Side-chain substitutions in an antibody Fv against Dermacentor F-box only protein 41-like

The binder covers a largely helical surface of F-box only protein 41-like from Dermacentor, where hydrophobic side chains and glycines lie among acidic residues and neighboring loops. All structures and binding outcomes here come from computation, and none from measurement.

Target sequence, possibly a single domain: MLGKCWPELQVLCIGGRNLTLASLCCILRSCVNLSSFEIDRGRDIDEGSAAVLAEAGLQRIQQLYLTHTVISPGAVMILHGGCPRLKNISVVLHRRDFDSSSAFSNFVAGFRALQQTAPFDTFVRLGFTDEQEYLAEEKK

Starting Fv: VH: QVQLQQSGPELVRPGVSVKISCKGSGYNFALGYTHWVKQSHAESLEWIGVIYAIFGYANYNQKFKDKATMTVDISSSTAYLELARLTSEDSAIYYCARRDRGVRYLEYWGQGTLVTVSS VL: DIVMTQTPKFLLVSAGDKVTITCKASQSYSRYLTWYQQKPGQSPKLLIYYVSNRYTGVPDRFTGSGYGTDFTFTISTVQAEDLAVYFCQQSLVFPLTFGGGTKVEIK

Backbone model:
Amino acid sequence: MLGKCWPELQVLCIGGRNLTLASLCCILRSCVNLSSFEIDRGRDIDEGSAAVLAEAGLQRIQQLYLTHTVISPGAVMILHGGCPRLKNISVVLHRRDFDSSSAFSNFVAGFRALQQTAPFDTFVRLGFTDEQEYLAEEKK
Amino acid sequence: QVQLQQSGPELVRPGVSVKISCKGSGYNFALGYTHWVKQSHAESLEWIGVIYAIFGYANYNQKFKDKATMTVDISSSTAYLELARLTSEDSAIYYCARRDRGVRYLEYWGQGTLVTVSS
Amino acid sequence: DIVMTQTPKFLLVSAGDKVTITCKASQSYSRYLTWYQQKPGQSPKLLIYYVSNRYTGVPDRFTGSGYGTDFTFTISTVQAEDLAVYFCQQSLVFPLTFGGGTKVEIK
């Protein structure tokens, strides 16, 4: 059971499609010393989920890795704004969450600019579910 | 010192678009969150949305998604709110506001821009 | 959307009176509740953030409290310069929403 974490735990990787928002919140509230958190094969993270996770404990996290776990661009903004200690984030985006190819390209470029503009603030890595579609859009 | 300076009052005809500006100083604009708020009368504040400059990404209040367009120009440290196809219901004071990363309150406000749509 | 119900809508008080304003959230239990002051002809000004924290430079007479869905803003001894409209705001989830405002007038 995920709610039985040690309070001194600093690094945790969990996953599975049965991993609920409530379970994630319980883990975050219980593991108050957690600094690195990875979700593998998790449910999609939307703006509401992101707001709740930030309140539960993600605002204390320095590193967040989303592996096979999709996050919306609006949720990324919420985590960046609500999680001031977050230095590294690895995310997976759907191209369809953007209104245009330029909106998508601008959002991706924003992550690269963060690495250059604020080296001690946020370091962001991107993953995409539709990499072939993304590459085709960049060529246009 | 953080300051938000908005463009001056607009008097426009119905059906026209208007674009108002909000110039930020005293902070790193590229890393900033700029919010827009509509005040139709003294006791009516409505959140329009937020734009994060470095991403050029905006979250809109669904009520305003077909009315408002938020953009930024990082080189001039200026955020813009464009209001399309104006009607008398769009007559209001429009504020820009800013918060720092990690906080959930609007700490700094512009002086407001009055938009009057005359029929 | 989280609806913020703010009462009362209007207060006419004497200098020195205690002012109490309530704000009820339709489903919020978060501590991300903020109080703003808007004096005539001015933009809103941050007074209280996260339910009860006074922003820098805000006098001690302004206080906030609450939990769950019920939040209270108090001016312990109202002064003439406190004539304003006061707003609560939730910032847990988008869209951010404001209370309907409370106009405080001084006799």
């Amino acid at each position: 059971m995920l709610g039985k974490c040690w309070p001194e735990l600093q690094v945790l990787c969990i996953g599975g499609r049965n991993l609920t928002l409530a379970s994630l919140c319980c883990i975050l509230r219980s593991c108050v010393n957690l600094s690195s958190f990875e979700i593998d094969r998790g449910r999609d993270i939307d703006e509401g989920s992101a707001a709740v996770l930030a309140e539960a404990g993600l605002q204390r996290i320095q590193q967040l890795y989303l592996t096979h776990t999709v996050i919306s661009p609006g949720a990324v903004m919420i985590l960046h704004g609500g999680c001031p200690r977050l230095k590294n984030i690895s995310v997976v985006l759907h191209r369809r969450d953007f209104d245009s190819s330029s909106a998508f390209s601008n959002f991706v470029a924003g992550f690269r600019a963060l690495q250059q503009t604020a080296p001690f603030d946020t370091f962001v890595r991107l993953g995409f579910t539709d990499e072939q579609e993304y590459l085709a859009e960049e060529k246009k | 010192q953080v300051q938000l300076q908005q463009s001056g009052p607009e008097l426009v005809r119905p059906g026209v678009s208007v674009k108002i500006s909000c110039k930020g100083s005293g902070y790193n604009f590229a890393l900033g969150y700029t919010h827009w708020v509509k005040q139709s009368h003294a006791e009516s504040l409505e959140w329009i949305g937020v734009i994060y400059a470095i991403f050029g990404y905006a979250n809109y209040n669904q009520k305003f998604k077909d009315k408002a367009t938020m953009t930024v120009d990082i080189s001039s440290s200026t955020a813009y709110l464009e209001l399309a196809r104006l009607t008398s219901e769009d007559s209001a004071i429009y504020y820009c506001a800013r918060r720092d990363r990690g906080v959930r309150y609007l700490e700094y406000w512009g002086q407001g821009t009055l938009v009057t749509v005359s029929s | 959307d989280i609806v913020m119900t703010q009462t009362p809508k209007f207060l006419l008080v004497s200098a020195g009176d205690k002012v109490t304003i309530t704000c009820k959230a339709s489903q919020s239990y978060s501590r991300y509740l903020t109080w703003y002051q808007q004096k005539p002809g001015q933009s809103p000004k941050l007074l209280i953030y996260y339910v009860s924290n006074r922003y820098t430079g805000v006098p001690d007479r302004f206080t906030g409290s609450g939990y769950g869905t019920d939040f209270t803003f108090t001016i312990s001894t109202v002064q003439a310069e406190d004539l304003a409209v006061y707003f609560c705001q939730q910032s847990l989830v988008f869209p951010l929403t404001f209370g309907g405002g409370t106009k405080v007038e001084i006799k």

H: and L: mark the binder's heavy and light chains, and unprefixed residues belong to the target. Numbering runs sequentially along each chain.

Candidate 1. H:Y33→D replaces a CDR-H1 tyrosine that lies against G81 and hydrogen-bonds to its backbone. Under this substitution, predicted affinity for the target goes down sharply. No reliable binding mode emerges. Aspartate probably cannot cover the glycine as a ring does, and its charge would be costly to bury.

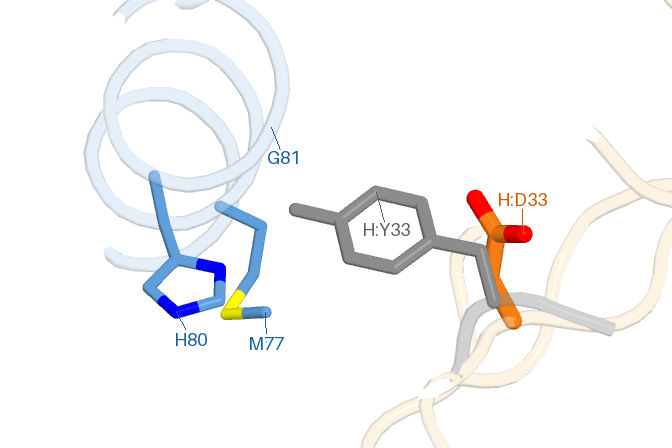
H:Y33→D near M77, H80 and G81, with the old side chain gray, the new one orange and target residues blue. These views use one predicted model apiece and draw its polar contacts as dashes; some don't hold up in repeat predictions, and the text doesn't count them.

Candidate 2. H:Y52→T + L:L92→I alters a CDR-H2 ring resting on M77 and a CDR-L3 leucine grazing A51. Where this pair is introduced, the binder's predicted affinity falls steeply. Its placement becomes uncertain. Lost cover over M77 is a plausible cause, though either substitution could be responsible.

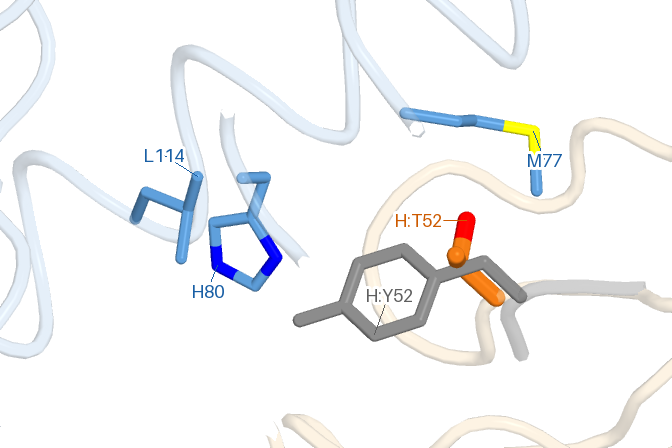
H:Y52→T beside M77, H80 and L114.

Candidate 3. H:F55→E + H:R101→N changes two well-connected residues. The CDR-H2 phenylalanine contacts F107, G110, F111 and L114. The CDR-H3 arginine hydrogen-bonds to the backbone of H80, C83 and L86 and forms a salt bridge with D121. Under these substitutions, computed affinity moves far downward. No dependable complex is found. Glutamate suits a hydrophobic patch poorly, and asparagine lacks arginine's reach and charge, so both may contribute.

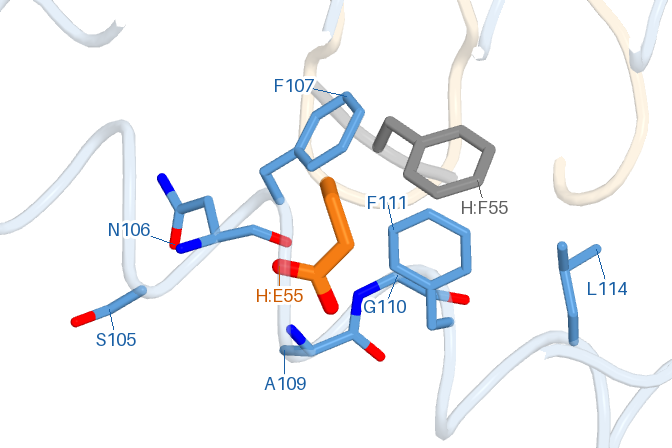
H:F55→E, overlaid on the earlier pose, near F107, G110, F111 and L114.

Candidate 4. H:Y52→H + H:I54→D replaces the ring on M77 and a CDR-H2 isoleucine against A113 and L114. In comparison to the running best, this binder shows a large predicted loss of affinity. Its position is unresolved. Both substitutions bring polar groups to nonpolar surfaces, which may explain the loss.

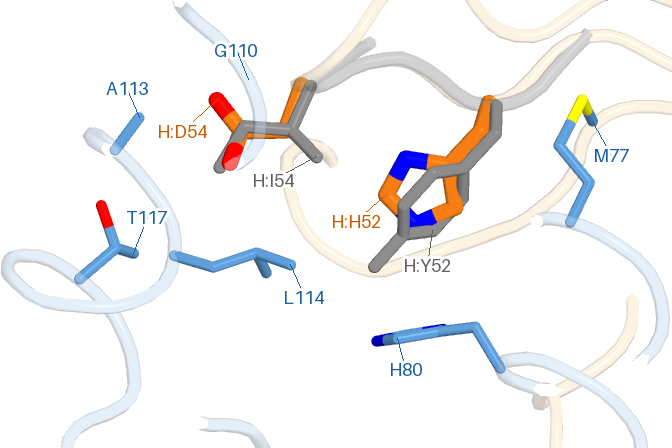
H:Y52→H + H:I54→D, overlaid on the earlier pose, near M77, A113 and L114.

Candidate 5. L:V93→L lengthens a CDR-L3 residue that only brushes A51. Once it is made, the binder is expected to grip the target more tightly than the running best does. Leucine settles against G48, although the salt bridge from L:R31 to E55 disappears. The extra reach probably fills space over the helix that valine leaves open. This candidate becomes the running best.

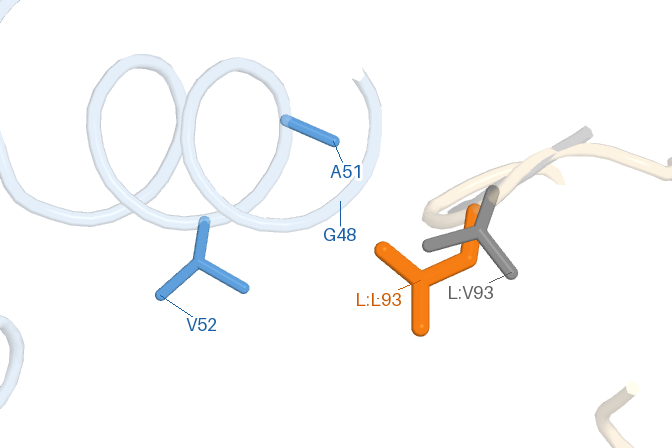
L:V93→L beside G48, A51 and V52.

Candidate 6. H:L31→Q + H:G102→A alters a CDR-H1 leucine, now against T117, and a CDR-H3 glycine whose backbone hydrogen-bonds to that of G81. Under this pair, modelled affinity goes down greatly. The binder has no trustworthy placement. Glutamine may weaken a nonpolar contact, or alanine may crowd the close backbone approach.

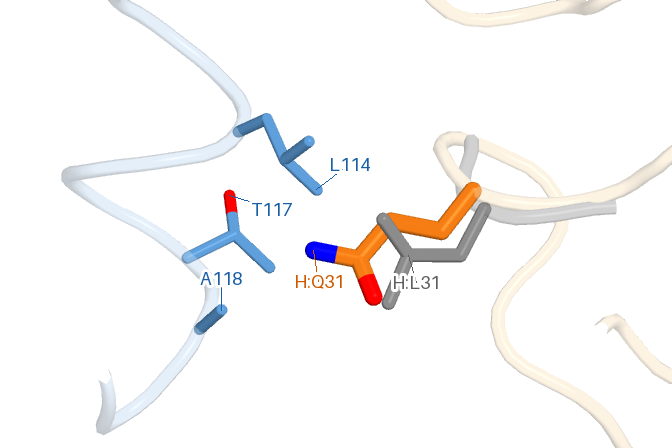
H:L31→Q, overlaid on the earlier pose, near L114, T117 and A118.

Candidate 7. H:G56→H + L:L93→F changes a CDR-H2 glycine with no lasting target contact and the leucine on G48. Where both are made, predicted affinity climbs. Phenylalanine spreads across G48, A51 and V52, L:L92 closes onto A51, and histidine just grazes N106. A broad ring over small helical residues is the likelier source of the gain, but neither substitution is tested alone. Both enter the running best.

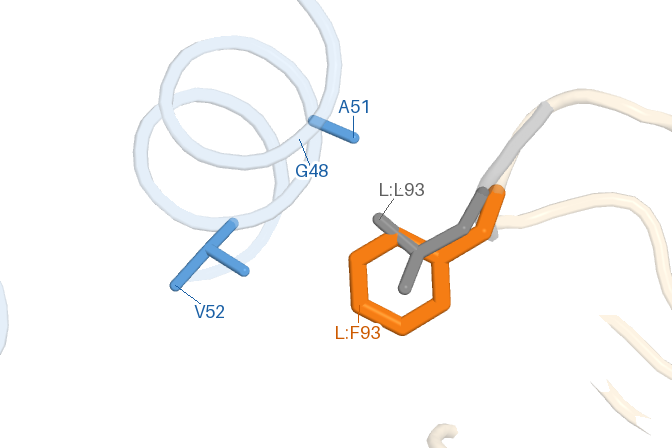
L:L93→F beside G48, A51 and V52.

Candidate 8. H:Y33→F removes the hydroxyl from a tyrosine that now lies on G81 and hydrogen-bonds to H80. Under this substitution, computed affinity moves upward. Phenylalanine rests against H80 and G81, and H:L31 regains contact with T117. Together with candidate 1, this suggests that the ring matters, while the hydroxyl may not repay the cost of shedding water. The running best takes on this substitution.

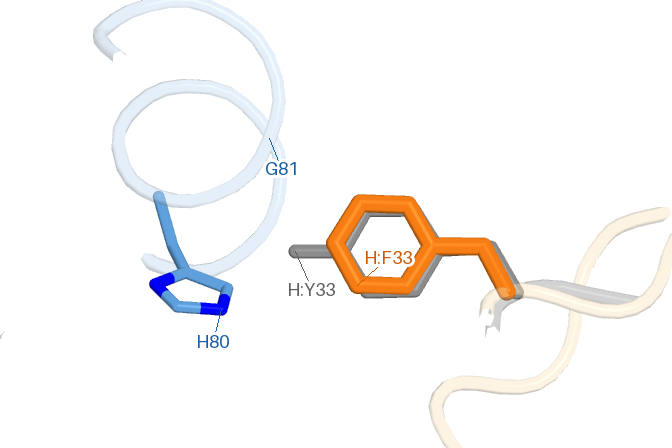
H:Y33→F beside H80 and G81.

Candidate 9. H:I54→R + L:Y32→N replaces the isoleucine on A113 and L114 and a CDR-L1 tyrosine that contacts E55 and hydrogen-bonds to Q59. Compared with the running best, this binder shows a severe loss of predicted affinity. No credible binding mode remains. Arginine brings charge to a nonpolar site and asparagine gives up the ring's reach, so either may be at fault.

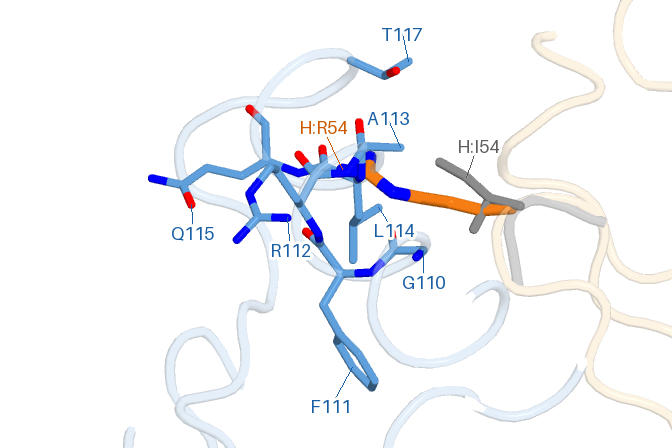
H:I54→R, overlaid on the earlier pose, near G110, A113, L114 and T117.

Candidate 10. H:R101→S shortens the arginine that links D121 and the backbone of H80, C83 and L86. Once it is made, the binder is predicted to hold the target more loosely than the running best does. Serine only skims M77, I78 and G81. The binder shifts, and H:F33 leaves H80 and G81 for M77 and I78. Arginine's long polar reach apparently helps fix the binder's position.

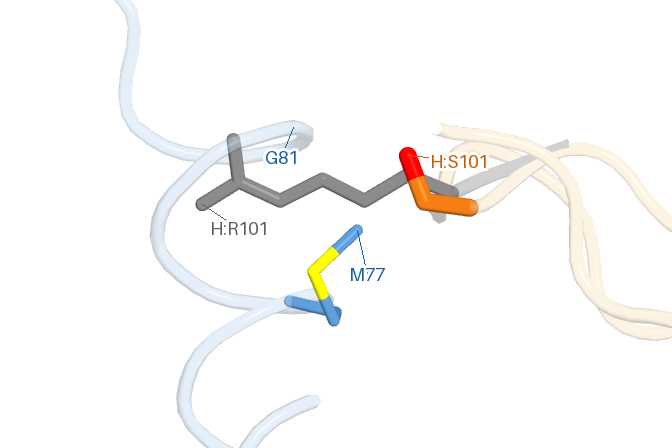
H:R101→S near M77 and G81, with the previous binder overlaid on the new pose.

Candidate 11. H:I54→V trims the side chain lying against A113 and L114. Under this substitution, predicted affinity holds about steady. Valine contacts G110 instead, and H:L31 loses T117. A smaller branched hydrophobic residue seems adequate here, but the running best keeps isoleucine.

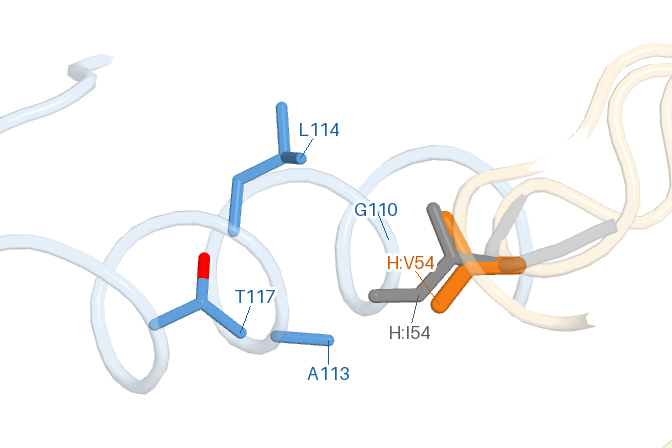
H:I54→V beside G110, A113, L114 and T117.

Candidate 12. H:Y52→I + L:F93→M removes the ring on M77 and the ring on A51 and V52. Where both are made, modelled affinity drops a long way. Isoleucine touches P73 and M77, methionine finds no stable contact, and the binder moves, drawing H:F33 off H80 and G81. Hydrophobicity without the right shape appears insufficient at one or both positions.

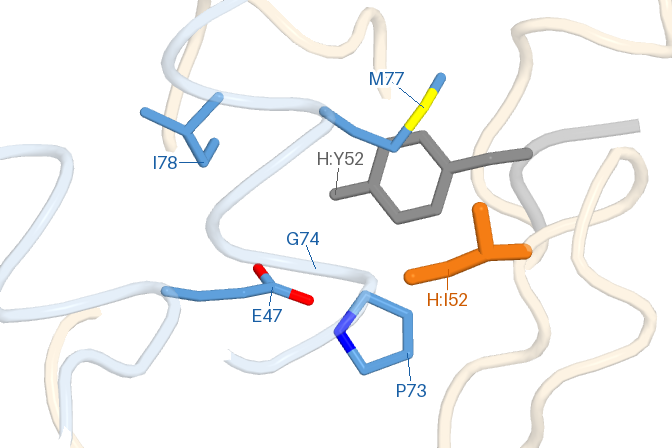
H:Y52→I near P73, G74, M77 and I78.

Candidate 13. L:L92→M replaces a leucine that now contacts A51 and E55. Under this substitution, computed affinity scarcely moves. Methionine keeps E55 and exchanges A51 for V52, apparently an even trade of nonpolar contact. The running best retains leucine.

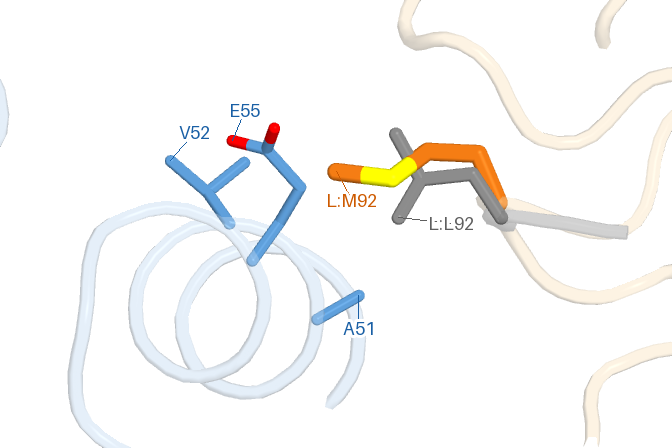
L:L92→M beside A51, V52 and E55.

Candidate 14. H:G102→D adds a side chain where the binder's backbone bonds to G81. In comparison to the running best, this binder shows a predicted loss of affinity. Aspartate makes no lasting contact, and the binder slides, again displacing H:F33 from H80 and G81. As candidate 6 also hints, there may be little room for a side chain here.

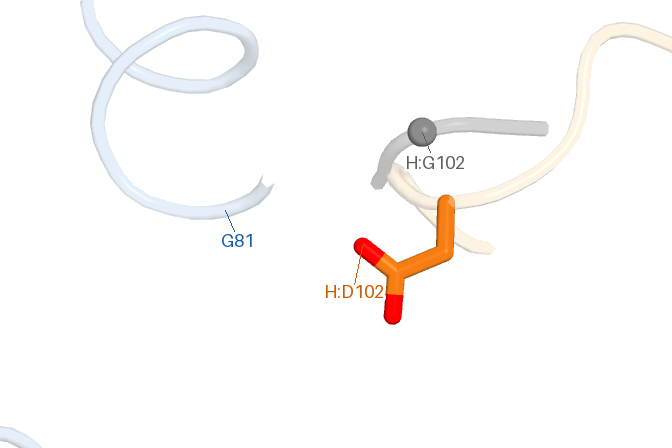
H:G102→D near G81, with the previous binder overlaid on the new pose.

Candidate 15. H:I54→K puts lysine in place of the isoleucine on A113 and L114. Once it is made, the binder is expected to grip far more loosely than the running best does. No convincing complex results. Since valine is tolerated and the aspartate and arginine candidates also fare badly, this site probably needs an uncharged, hydrophobic residue.

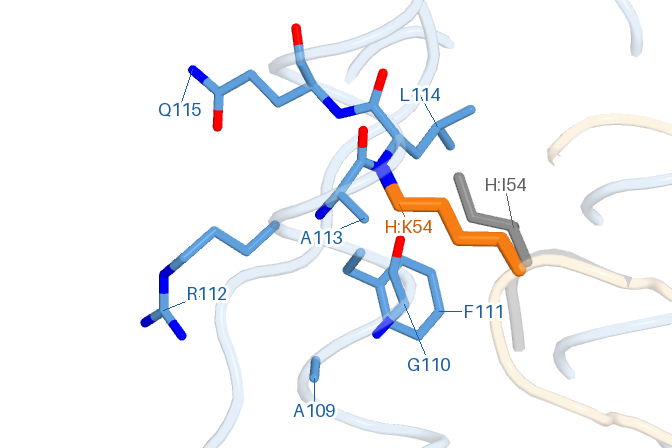
H:I54→K, overlaid on the earlier pose, near G110, A113 and L114.

The best design overall is candidate 8, which differs from the start by H:Y33→F + H:G56→H + L:V93→F. Its predicted affinity is far higher than that of the starting Fv, and its interface is modelled with confidence.

Final Fv: VH: QVQLQQSGPELVRPGVSVKISCKGSGYNFALGFTHWVKQSHAESLEWIGVIYAIFHYANYNQKFKDKATMTVDISSSTAYLELARLTSEDSAIYYCARRDRGVRYLEYWGQGTLVTVSS VL: DIVMTQTPKFLLVSAGDKVTITCKASQSYSRYLTWYQQKPGQSPKLLIYYVSNRYTGVPDRFTGSGYGTDFTFTISTVQAEDLAVYFCQQSLFFPLTFGGGTKVEIK

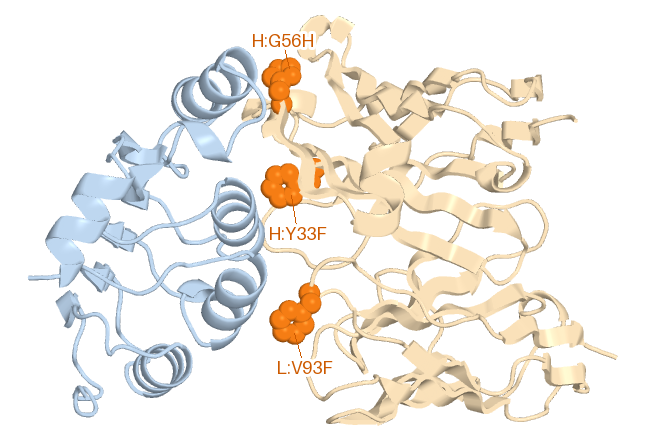
The final complex, with the target pale blue, the binder pale orange and the side chains that differ from the start as orange spheres.

The predictions favor nonpolar cover over this target's helices, held in place by specific polar bonds. They support phenylalanine at H:33 against H80 and G81, a large hydrophobic residue at L:93 over A51 and V52, preferably phenylalanine, and isoleucine or valine at H:54. L:92 accepts leucine or methionine. Arginine at H:101 reaches D121 and the nearby backbone, while glycine at H:102 permits the close approach to G81.

H:Y52 and H:F55 around M77, H:L31 at T117 and L:Y32 at E55 and Q59 also seem worth keeping, although they are changed only in pairs. H:Y57, H:N59 and L:F94 contribute contacts but remain untested. The predictions argue against charge at H:33 or H:54, shortening H:R101, and adding a side chain at H:102.